The starting design is a 73-residue minibinder against a NUDIX domain-containing protein from Balneolaceae. Its first helix lies across the target's strands and loops and makes most of the contacts, its second rests against loops alongside, and its third contributes a salt bridge.

Target sequence: MAKKKLIDLYLYRIKNNNVEFLLFKRSSGKIYEGQWRMIGGKVKPDETRWQAALRELKEETGLKPLHFWTVPSINQFYEQSSDTIHSIPVFAAEIDASPGISLDDEHSEYRWINPDNASDFIQWPEQIRLIKLTSQLINTNRILEDWRVPLP

Starting design: NDKDQDYLFETALQDGQYNIHRLRAGPDSPEAPGQVRILRFLLRLLPKFHVDPDRVARLRRRIERAIAAYEAR

Co-folded model of the target and the binder:
């Protein structure tokens, strides 16, 4: 069975010494319509996982990151019906405090949220966990240099 | 990107399995009604996928079975 290469991407900014995360509302008629989600996607054959995350960021939001790094956690789960382990690497991108955001047609709105309020918008426990982990690493200044992805 | 189907389905699978396990483990929990609501939302979502139809059908049946067991108690 061919394995799909996927990535998760979490966008944040630091504004007035507060970390805020950027959520996106799925457009009417699209899968997960009306739900607030982080972004992600499938890796193309000719790119690495981190290149895919940067491409998805640009395609879906028009943004370039100030900093880009690999979160030291993988979204992993077991699918018992097929005896498959799914592993999705996680990236974080720091965005300018006042960015110009250009949404694609799959997303109708965006919203900056405090990570403590994540459960008010997101019903997906793994995304809440990763938002909280990423926020903790930022706030405690524990992002290691080895996790940083050099930007072009 | 219309290729988001694979990504979004993996997310739906993960969300479905989590809520099925929580509902079965704690059907008397105050969280159980919310878990049923999420599972019903996923049932409405599943027909929009054009991924492997057997995987979609298996998830649908697992969700339906979990809700039915909860409601029969």
């Amino acid at each position: 069975m061919a394995k799909k290469k996927l990535i998760d991407l979490y966008l944040y900014r630091i504004k007035n010494n507060n970390v805020e995360f950027l959520l996106f509302k799925r457009s009417s008629g699209k899968i997960y319509e009306g739900q607030w989600r982080m972004i992600g996607g499938k890796v193309k054959p000719d790119e690495t996982r981190w290149q895919a995350a940067l491409r998805e960021l640009k395609e879906e939001t028009g943004l370039k990151p100030l900093h880009f790094w690999t979160v030291p956690s993988i979204n992993q789960f077991y699918e018992q019906s097929s005896d498959t382990i799914h592993s999705i690497p996680v990236f974080a991108a720091e965005i300018d405090a006042s960015p110009g955001i250009s949404l694609d047609d799959e997303h109708s709105e965006y919203r900056w949220i405090n990570p403590d309020n994540a459960s008010d918008f997101i019903q997906w426990p793994e995304q809440i966990r990763l938002i909280k982990l990423t926020s903790q690493l930022i706030n405690t200044n524990r992002i290691l240099e080895d996790w940083r992805v050099p930007l072009p | 990107n219309d290729k988001d189907q694979d990504y979004l389905f993996e997310t739906a699978l993960q969300d479905g399995q989590y809520n099925i396990h929580r509902l079965r483990a704690g059907p008397d929990s105050p969280e159980a009604p919310g878990q049923v609501r999420i599972l019903r939302f996923l049932l409405r979502l599943l027909p929009k996928f054009h991924v492997d139809p057997d995987r979609v059908a298996r998830l649908r049946r697992r969700i339906e079975r979990a809700i039915a067991a909860y409601e029969a108690r």

On the first helix, Tyr7 hydrogen-bonds to target Asp8, while binder Leu13 and Gln14 lean on target Phe77. Both main helices meet the target loop carrying Ile31 and Tyr32, and both reach target Trp124.

All structures and binding changes here come from computation, not from measurement. Each trial mutates the working design, meaning the best binder so far, and is compared with it.

## Trial 1: Leu45Gln

Q: What does Leu45Gln do on the second helix?

A: The mutant is predicted to bind far more tightly and becomes the working design. Leucine rests against target Ile31 and Tyr32. Glutamine keeps the Tyr32 contact and hydrogen-bonds to that residue's backbone, while binder Lys48 gains a bond to the backbone of target Lys30. This loop's exposed backbone probably rewards a polar partner.

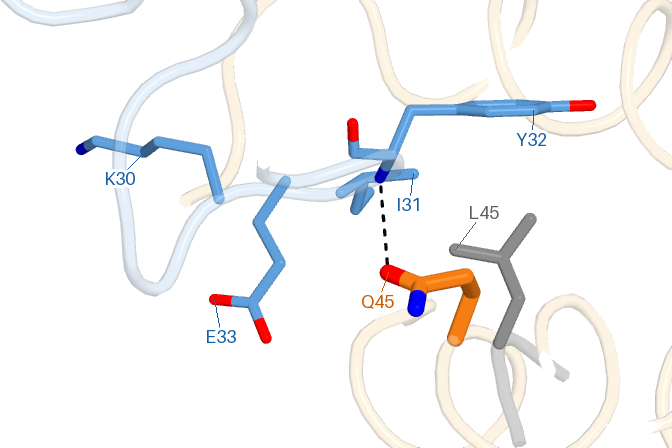
Leu45Gln, with the old side chain in gray, the new one in orange and target residues, including Ile31 and Tyr32, in blue. Dashes in these pictures mark polar contacts in a single prediction; the text counts only contacts that most of the models share.

## Trial 2: Asp15Gln

Q: How does Asp15Gln fare on the first helix?

A: By the model, it is less likely to bind, so aspartate stays. In the working design, Asp15 hydrogen-bonds to target Tyr32, forms a salt bridge with Arg37 and touches Trp124. Glutamine keeps only the last of these, apparently giving up polar bonds with too little in return.

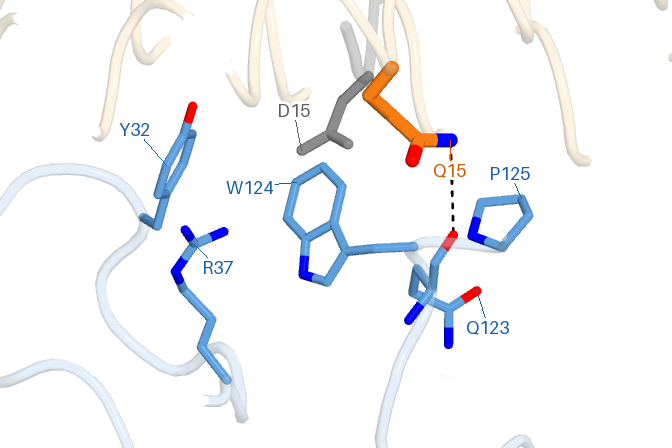
Asp15Gln beside target Tyr32, Arg37 and Trp124.

## Trial 3: Leu13Lys

Q: What if Leu13Lys adds a positive charge to the first helix?

A: Binding is predicted to be weaker, and leucine is retained. Both side chains lie against target Phe77 and Glu79. Lysine forms a salt bridge with that glutamate, but binder Arg55 loses its own. The mutation may simply swap one bridge for another while giving the aromatic ring a less hydrophobic neighbor.

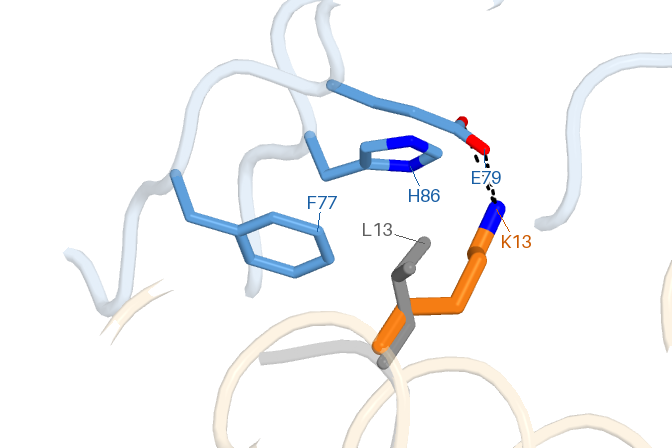
Leu13Lys with target Phe77, Glu79 and His86.

## Trial 4: Asp6Glu and Phe49Asp

Q: What happens when Asp6Glu is paired with Phe49Asp?

A: The model finds this design much less likely to bind, and it is dropped. Asp6, on the first helix, had a salt bridge to target Lys42, and binder Phe49, in the loop after the second helix, covered target Ile31. The mutant cannot be placed reliably, so its contacts are unknown. An acid beside isoleucine is plausibly a poor match, but either mutation could be responsible.

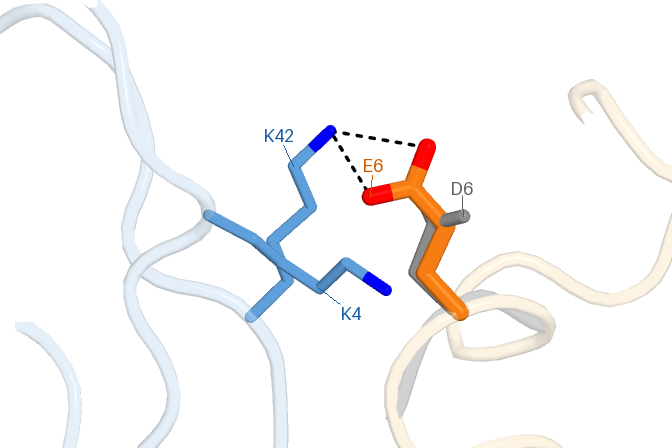
Asp6Glu with target Lys4 and Lys42.

## Trial 5: Asp15Leu

Q: How does a hydrophobic replacement, Asp15Leu, compare?

A: It is predicted to bind more tightly and is carried forward. Leucine gives up aspartate's bonds to target Tyr32 and Arg37 and settles against Gln123 and Trp124. Glutamine lost the same bonds and fared worse, which suggests that nonpolar packing beside the tryptophan is what repays the loss.

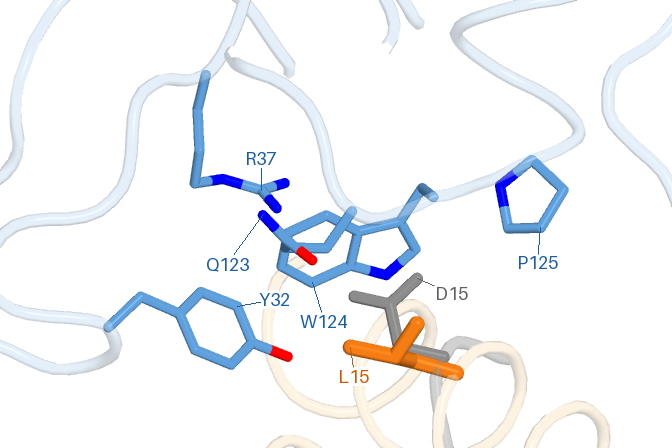
Asp15Leu among target Tyr32, Arg37, Gln123 and Trp124.

## Trial 6: Leu8Phe

Q: What does Leu8Phe change early in the first helix?

A: Predicted binding is about the same, so leucine remains. Phenylalanine preserves the contacts with target Ile31 and Tyr32 and also reaches Arg26, while binder Gln5 slips off target Ile31. There seems to be room for a ring but no net reward.

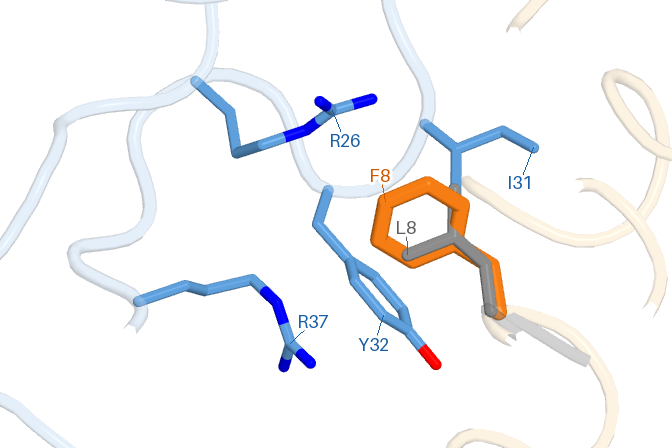
Leu8Phe near target Arg26, Ile31 and Tyr32.

## Trial 7: Phe41Trp

Q: Does the larger ring of Phe41Trp matter on the second helix?

A: The model sees little difference, and phenylalanine stays. Both rings sit against target Tyr32 and Gln35. Tryptophan extends to target Trp124 as well, without evident benefit.

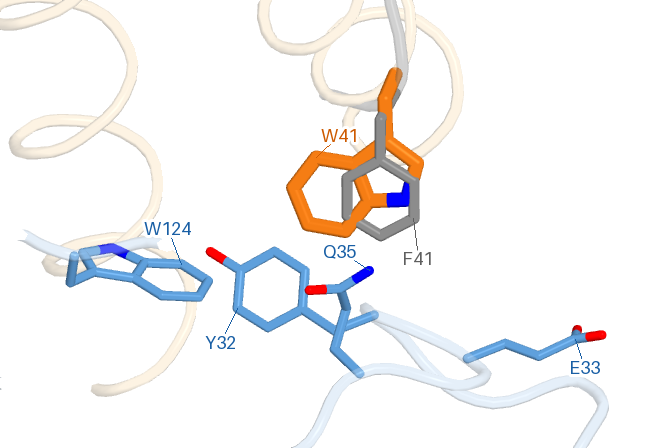
Phe41Trp with target Tyr32, Gln35 and Trp124.

## Trial 8: Glu10Arg

Q: What follows when Glu10Arg reverses a charge on the first helix?

A: The design is about as likely to bind, by the model, and the mutation is not kept. Like glutamate, arginine touches target Leu6 and hydrogen-bonds to His86, and it adds contact with Phe77. The sign of the charge appears to matter little on this largely nonpolar patch.

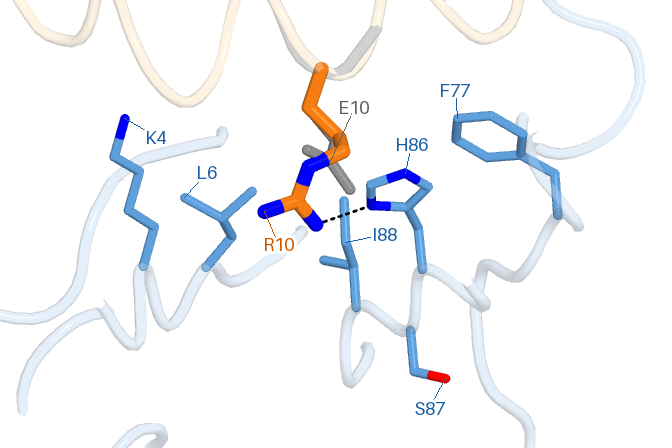
Glu10Arg beside target Leu6, Phe77 and His86.

## Trial 9: Asp2Pro and Leu42Glu

Q: How do Asp2Pro and Leu42Glu fare together?

A: The pair is predicted to bind more weakly and is set aside. In the binder's opening loop, Asp2 has a salt bridge to target Arg26 and a hydrogen bond to the Ile31 backbone, whereas proline makes no lasting contact. On the second helix, Glu42 hydrogen-bonds to target Tyr32, which leucine only grazed. Binder Lys3 and Asp4 also lose hydrogen bonds, so a disturbed opening loop is a possible cause, although the mutations are not separated.

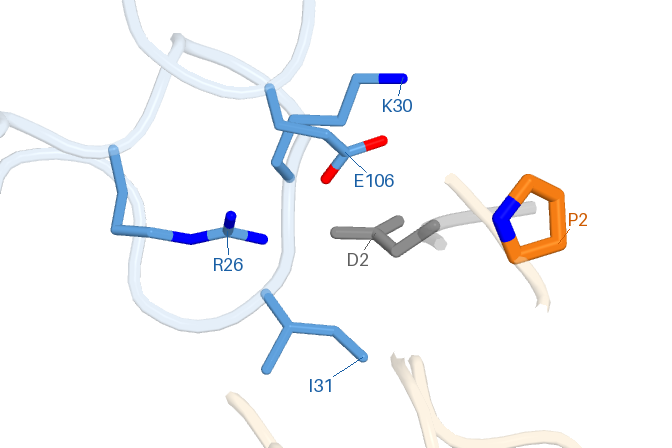
Asp2Pro near target Arg26, Lys30 and Ile31.

## Trial 10: Gln14Val

Q: What is the effect of Gln14Val, midway along the first helix?

A: Weaker binding is predicted, so glutamine stays. Valine still touches target Phe77 but cannot make glutamine's hydrogen bond to Asn75. Binder Gln17 also loses its bond to the backbone of target Gln80. These missing polar links probably account for the decline.

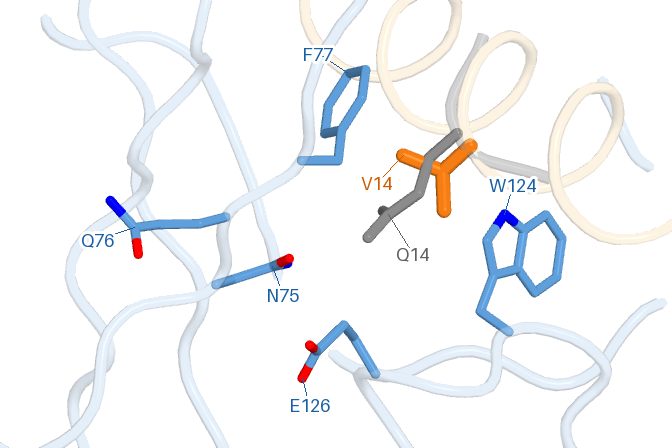
Gln14Val with target Asn75 and Phe77.

## Trial 11: Asp2Thr

Q: What does Asp2Thr do in the opening loop?

A: It leaves predicted binding essentially level and is not adopted. Threonine loses the salt bridge to target Arg26 but keeps the bond to the Ile31 backbone and removes a negative charge near Glu106. Binder Lys3 gains a salt bridge to target Asp104, so gains and losses may cancel.

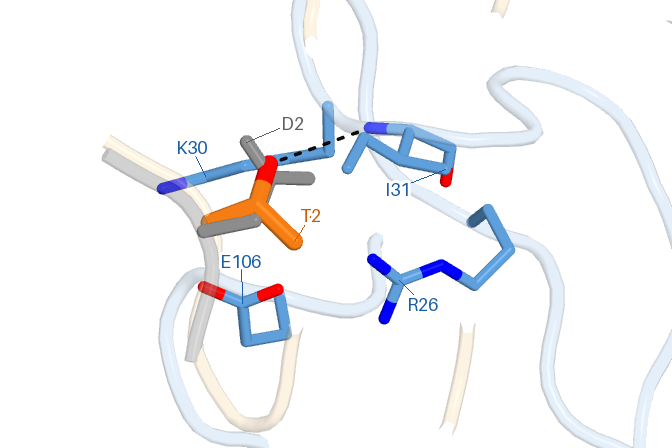
Asp2Thr among target Arg26, Ile31 and Glu106.

## Trial 12: Asp4Asn and Glu10Val

Q: What happens when Asp4Asn and Glu10Val remove two acids?

A: This variant is predicted to bind more tightly, and both mutations join the working design. Asp4, in the opening loop, sits near the like-charged target Glu56 and Glu60. Asparagine removes that pairing, hydrogen-bonds to Glu56 and keeps a bond to the backbone of target Lys42. Binder Val10 gives up a hydrogen bond to target His86 but fits against Leu6, Phe77 and His86. Both changes look chemically suitable, and neither can be credited alone.

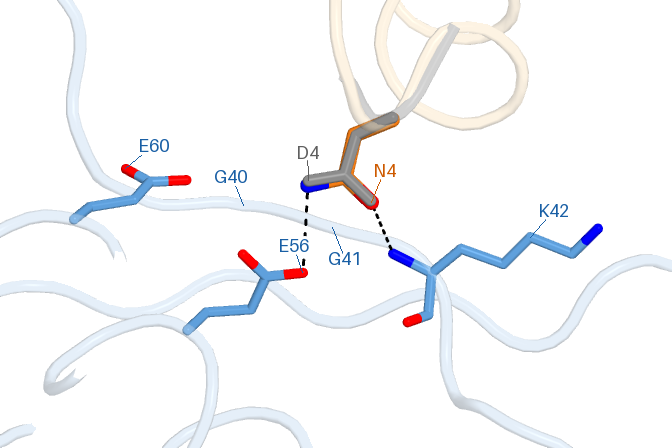
Asp4Asn with target Lys42, Glu56 and Glu60.

## Trial 13: Phe41Met

Q: What if Phe41Met trades a ring for a flexible chain?

A: The prediction hardly moves, and phenylalanine is retained. Methionine covers the same target residues, Tyr32 and Gln35, suggesting that this position does not require an aromatic side chain.

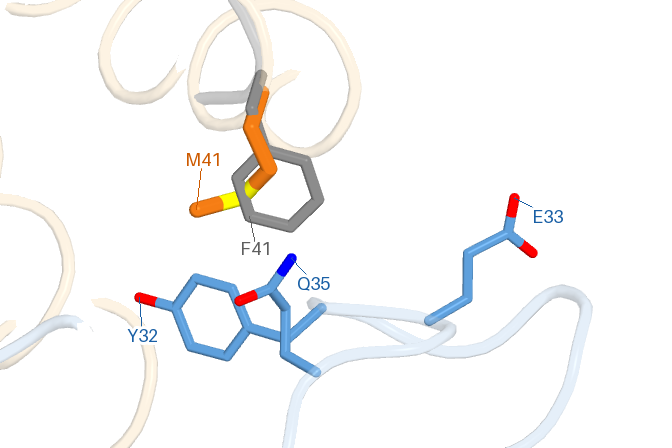
Phe41Met beside target Tyr32 and Gln35.

## Trial 14: Lys3Arg

Q: How does Lys3Arg play out in the opening loop?

A: Modelled binding is much the same, so lysine stays. Arginine keeps the contact and backbone hydrogen bond with target Glu106 and adds salt bridges to Asp104 and Asp105. Such bridges may earn little on loops where water competes for the charges.

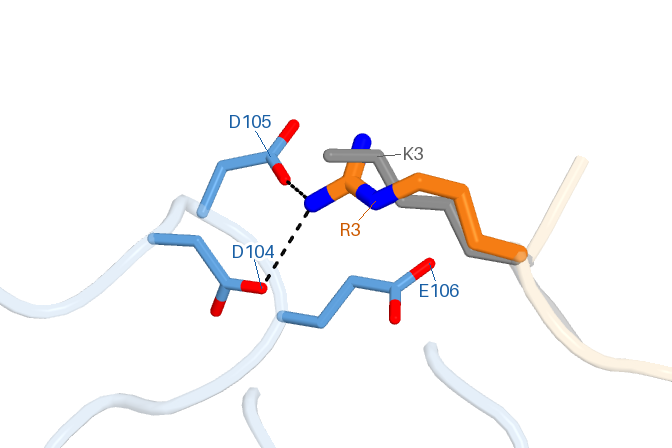
Lys3Arg with target Asp104, Asp105 and Glu106.

## Trial 15: Thr11Met

Q: What comes of Thr11Met on the first helix?

A: The model rates it about equally likely to bind, and threonine remains. Methionine replaces a hydrogen bond to target Tyr32 with packing and holds on to Trp124. Binder Tyr7 gains hydrogen bonds to target Arg37 and Gln127, which may help balance the exchange.

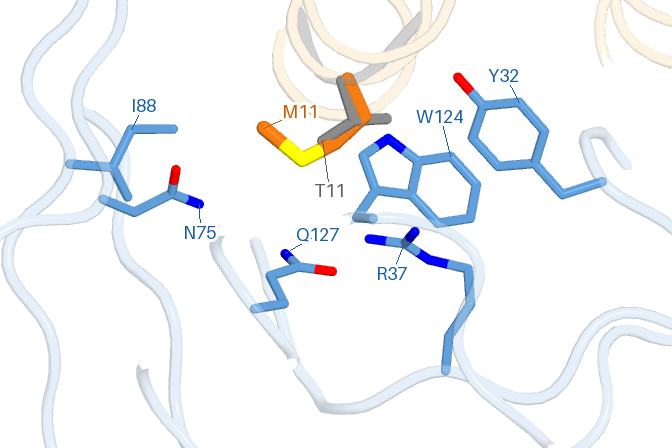
Thr11Met among target Tyr32, Arg37 and Trp124.

## Trial 16: Phe41Leu and Lys48Val

Q: How do Phe41Leu and Lys48Val affect the second helix?

A: Together they are predicted to weaken binding, and neither is kept. Binder Leu41 touches target Gln35 but no longer Tyr32. Binder Val48 still meets target Ile31 but lacks lysine's salt bridge to Glu33 and its bond to the Lys30 backbone. Both shorter side chains lose contact with the same loop, and either could explain the result.

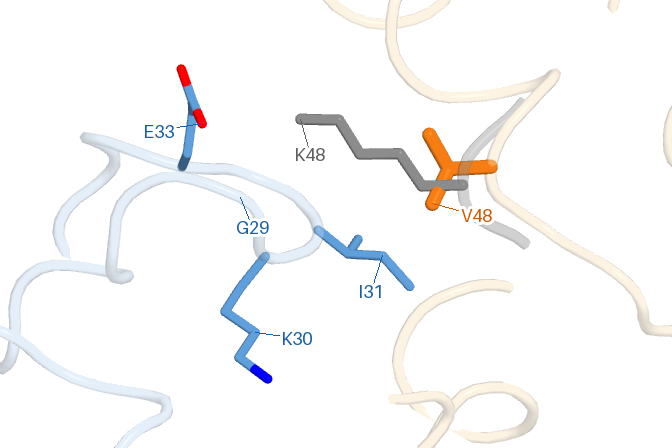
Lys48Val near target Lys30, Ile31 and Glu33.

## Trial 17: Leu8Arg

Q: What does Leu8Arg do on the first helix?

A: It makes binding less likely, by the model, so leucine stays. Arginine maintains the contacts with target Ile31 and Tyr32 and forms a salt bridge with Glu106, but it also approaches target Arg26 and Arg37. Since bulky phenylalanine was tolerated here, charge repulsion is a likelier cause than size.

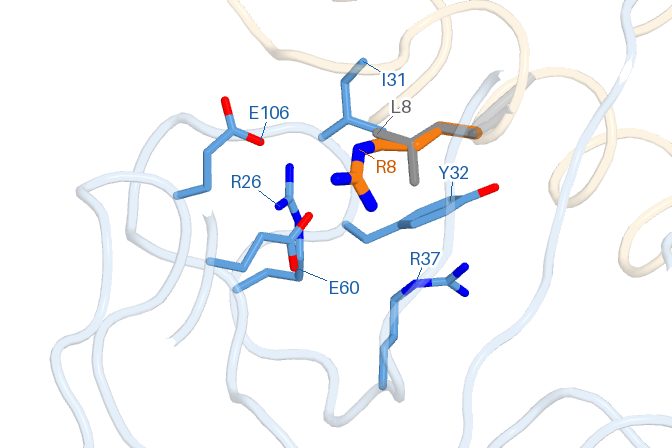
Leu8Arg among target Arg26, Tyr32, Arg37 and Glu106.

## Trial 18: Val10Tyr and Leu15Ile

Q: What results from combining Val10Tyr and Leu15Ile on the first helix?

A: The design is predicted to bind far more weakly and is discarded. Tyrosine keeps valine's partners, reaches target Ile88 and hydrogen-bonds to Asn75. Isoleucine, like leucine, touches target Gln123 and Trp124. The contacts do not explain the drop. Crowding by tyrosine or isoleucine's branching near the helix backbone might contribute.

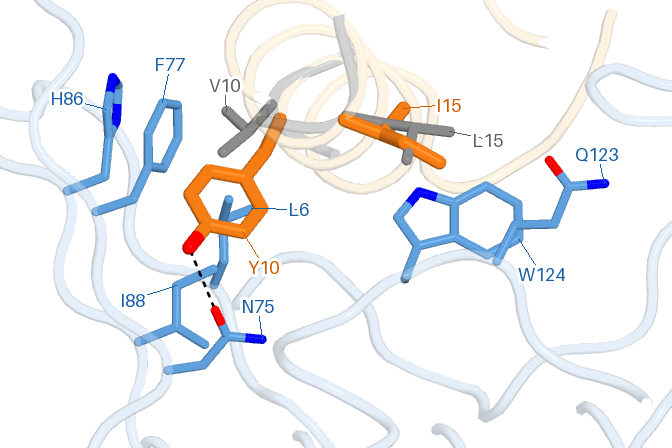
Val10Tyr and Leu15Ile with target Asn75, Phe77, His86, Gln123 and Trp124.

## Trial 19: Asn4Met and Phe49Ser

Q: How do two loop mutations, Asn4Met and Phe49Ser, fare?

A: By the model, binding becomes much less likely, and the working design stands. Methionine abandons asparagine's hydrogen bonds to target Lys42 and Glu56 and lies against Arg26, Ile31 and Tyr32 instead. Serine loses phenylalanine's hold on target Ile31. Either loss, or both, may be to blame.

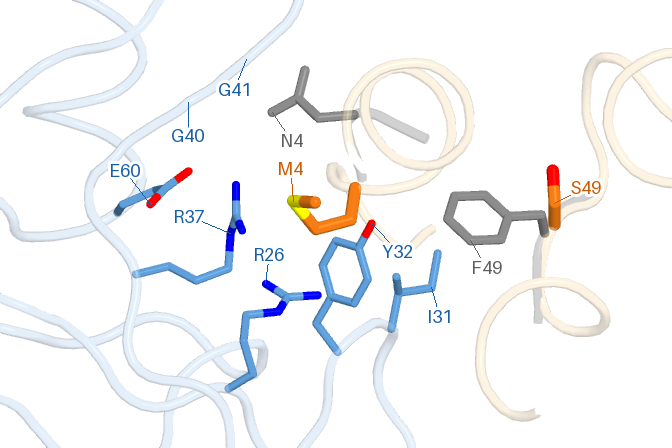
Asn4Met and Phe49Ser with target Arg26, Ile31 and Tyr32.

## The final design

The best design overall carries Asp4Asn, Glu10Val, Asp15Leu and Leu45Gln, and is predicted to bind far more tightly than the start, with a confidently modelled interface.

Final sequence: NDKNQDYLFVTALQLGQYNIHRLRAGPDSPEAPGQVRILRFLLRQLPKFHVDPDRVARLRRRIERAIAAYEAR

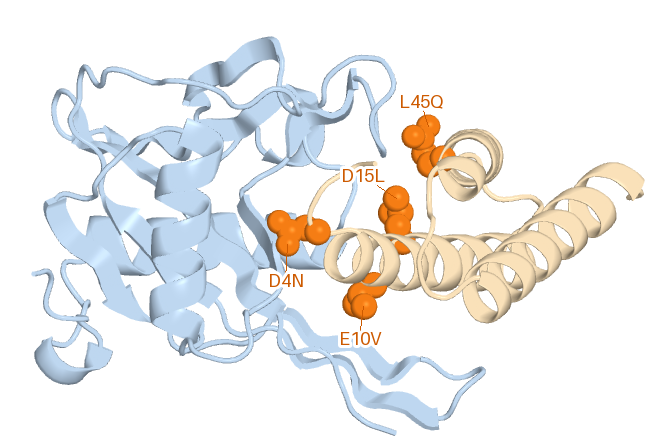
The whole final complex, with the target in pale blue, the binder in pale orange and the side chains that differ from the start as orange spheres.

## What this target wants from a binder

Along the binder's first helix, the predictions favor nonpolar side chains at several positions: Leu8 against target Ile31 and Tyr32, Leu13 against target Phe77, and Leu15 against target Trp124. Among them they favor a hydrogen-bonding Gln14 facing target Asn75. Neutral Asn4 near the target's glutamates and compact Val10 are favored as a pair. Binder Asp6 and Tyr7 also sit in the interface, though neither is tested alone.

The target loop from Lys30 to Glu33 appears to want polar partners as well as packing. The clearest case is binder Gln45, which bonds to its backbone. Binder position 41 accepts phenylalanine, tryptophan or methionine. Keeping binder Lys48 and Phe49 looks prudent, although that evidence comes only from paired mutations.

The predictions argue against positive charge at binder positions 8 and 13, valine at 14 and glutamine at 15. They also disfavor Pro2 combined with Glu42 and, strongly, Tyr10 combined with Ile15. Extra bulk or another salt bridge often brings no predicted gain, so the better guide is to match each side chain's size and polarity to the patch it faces.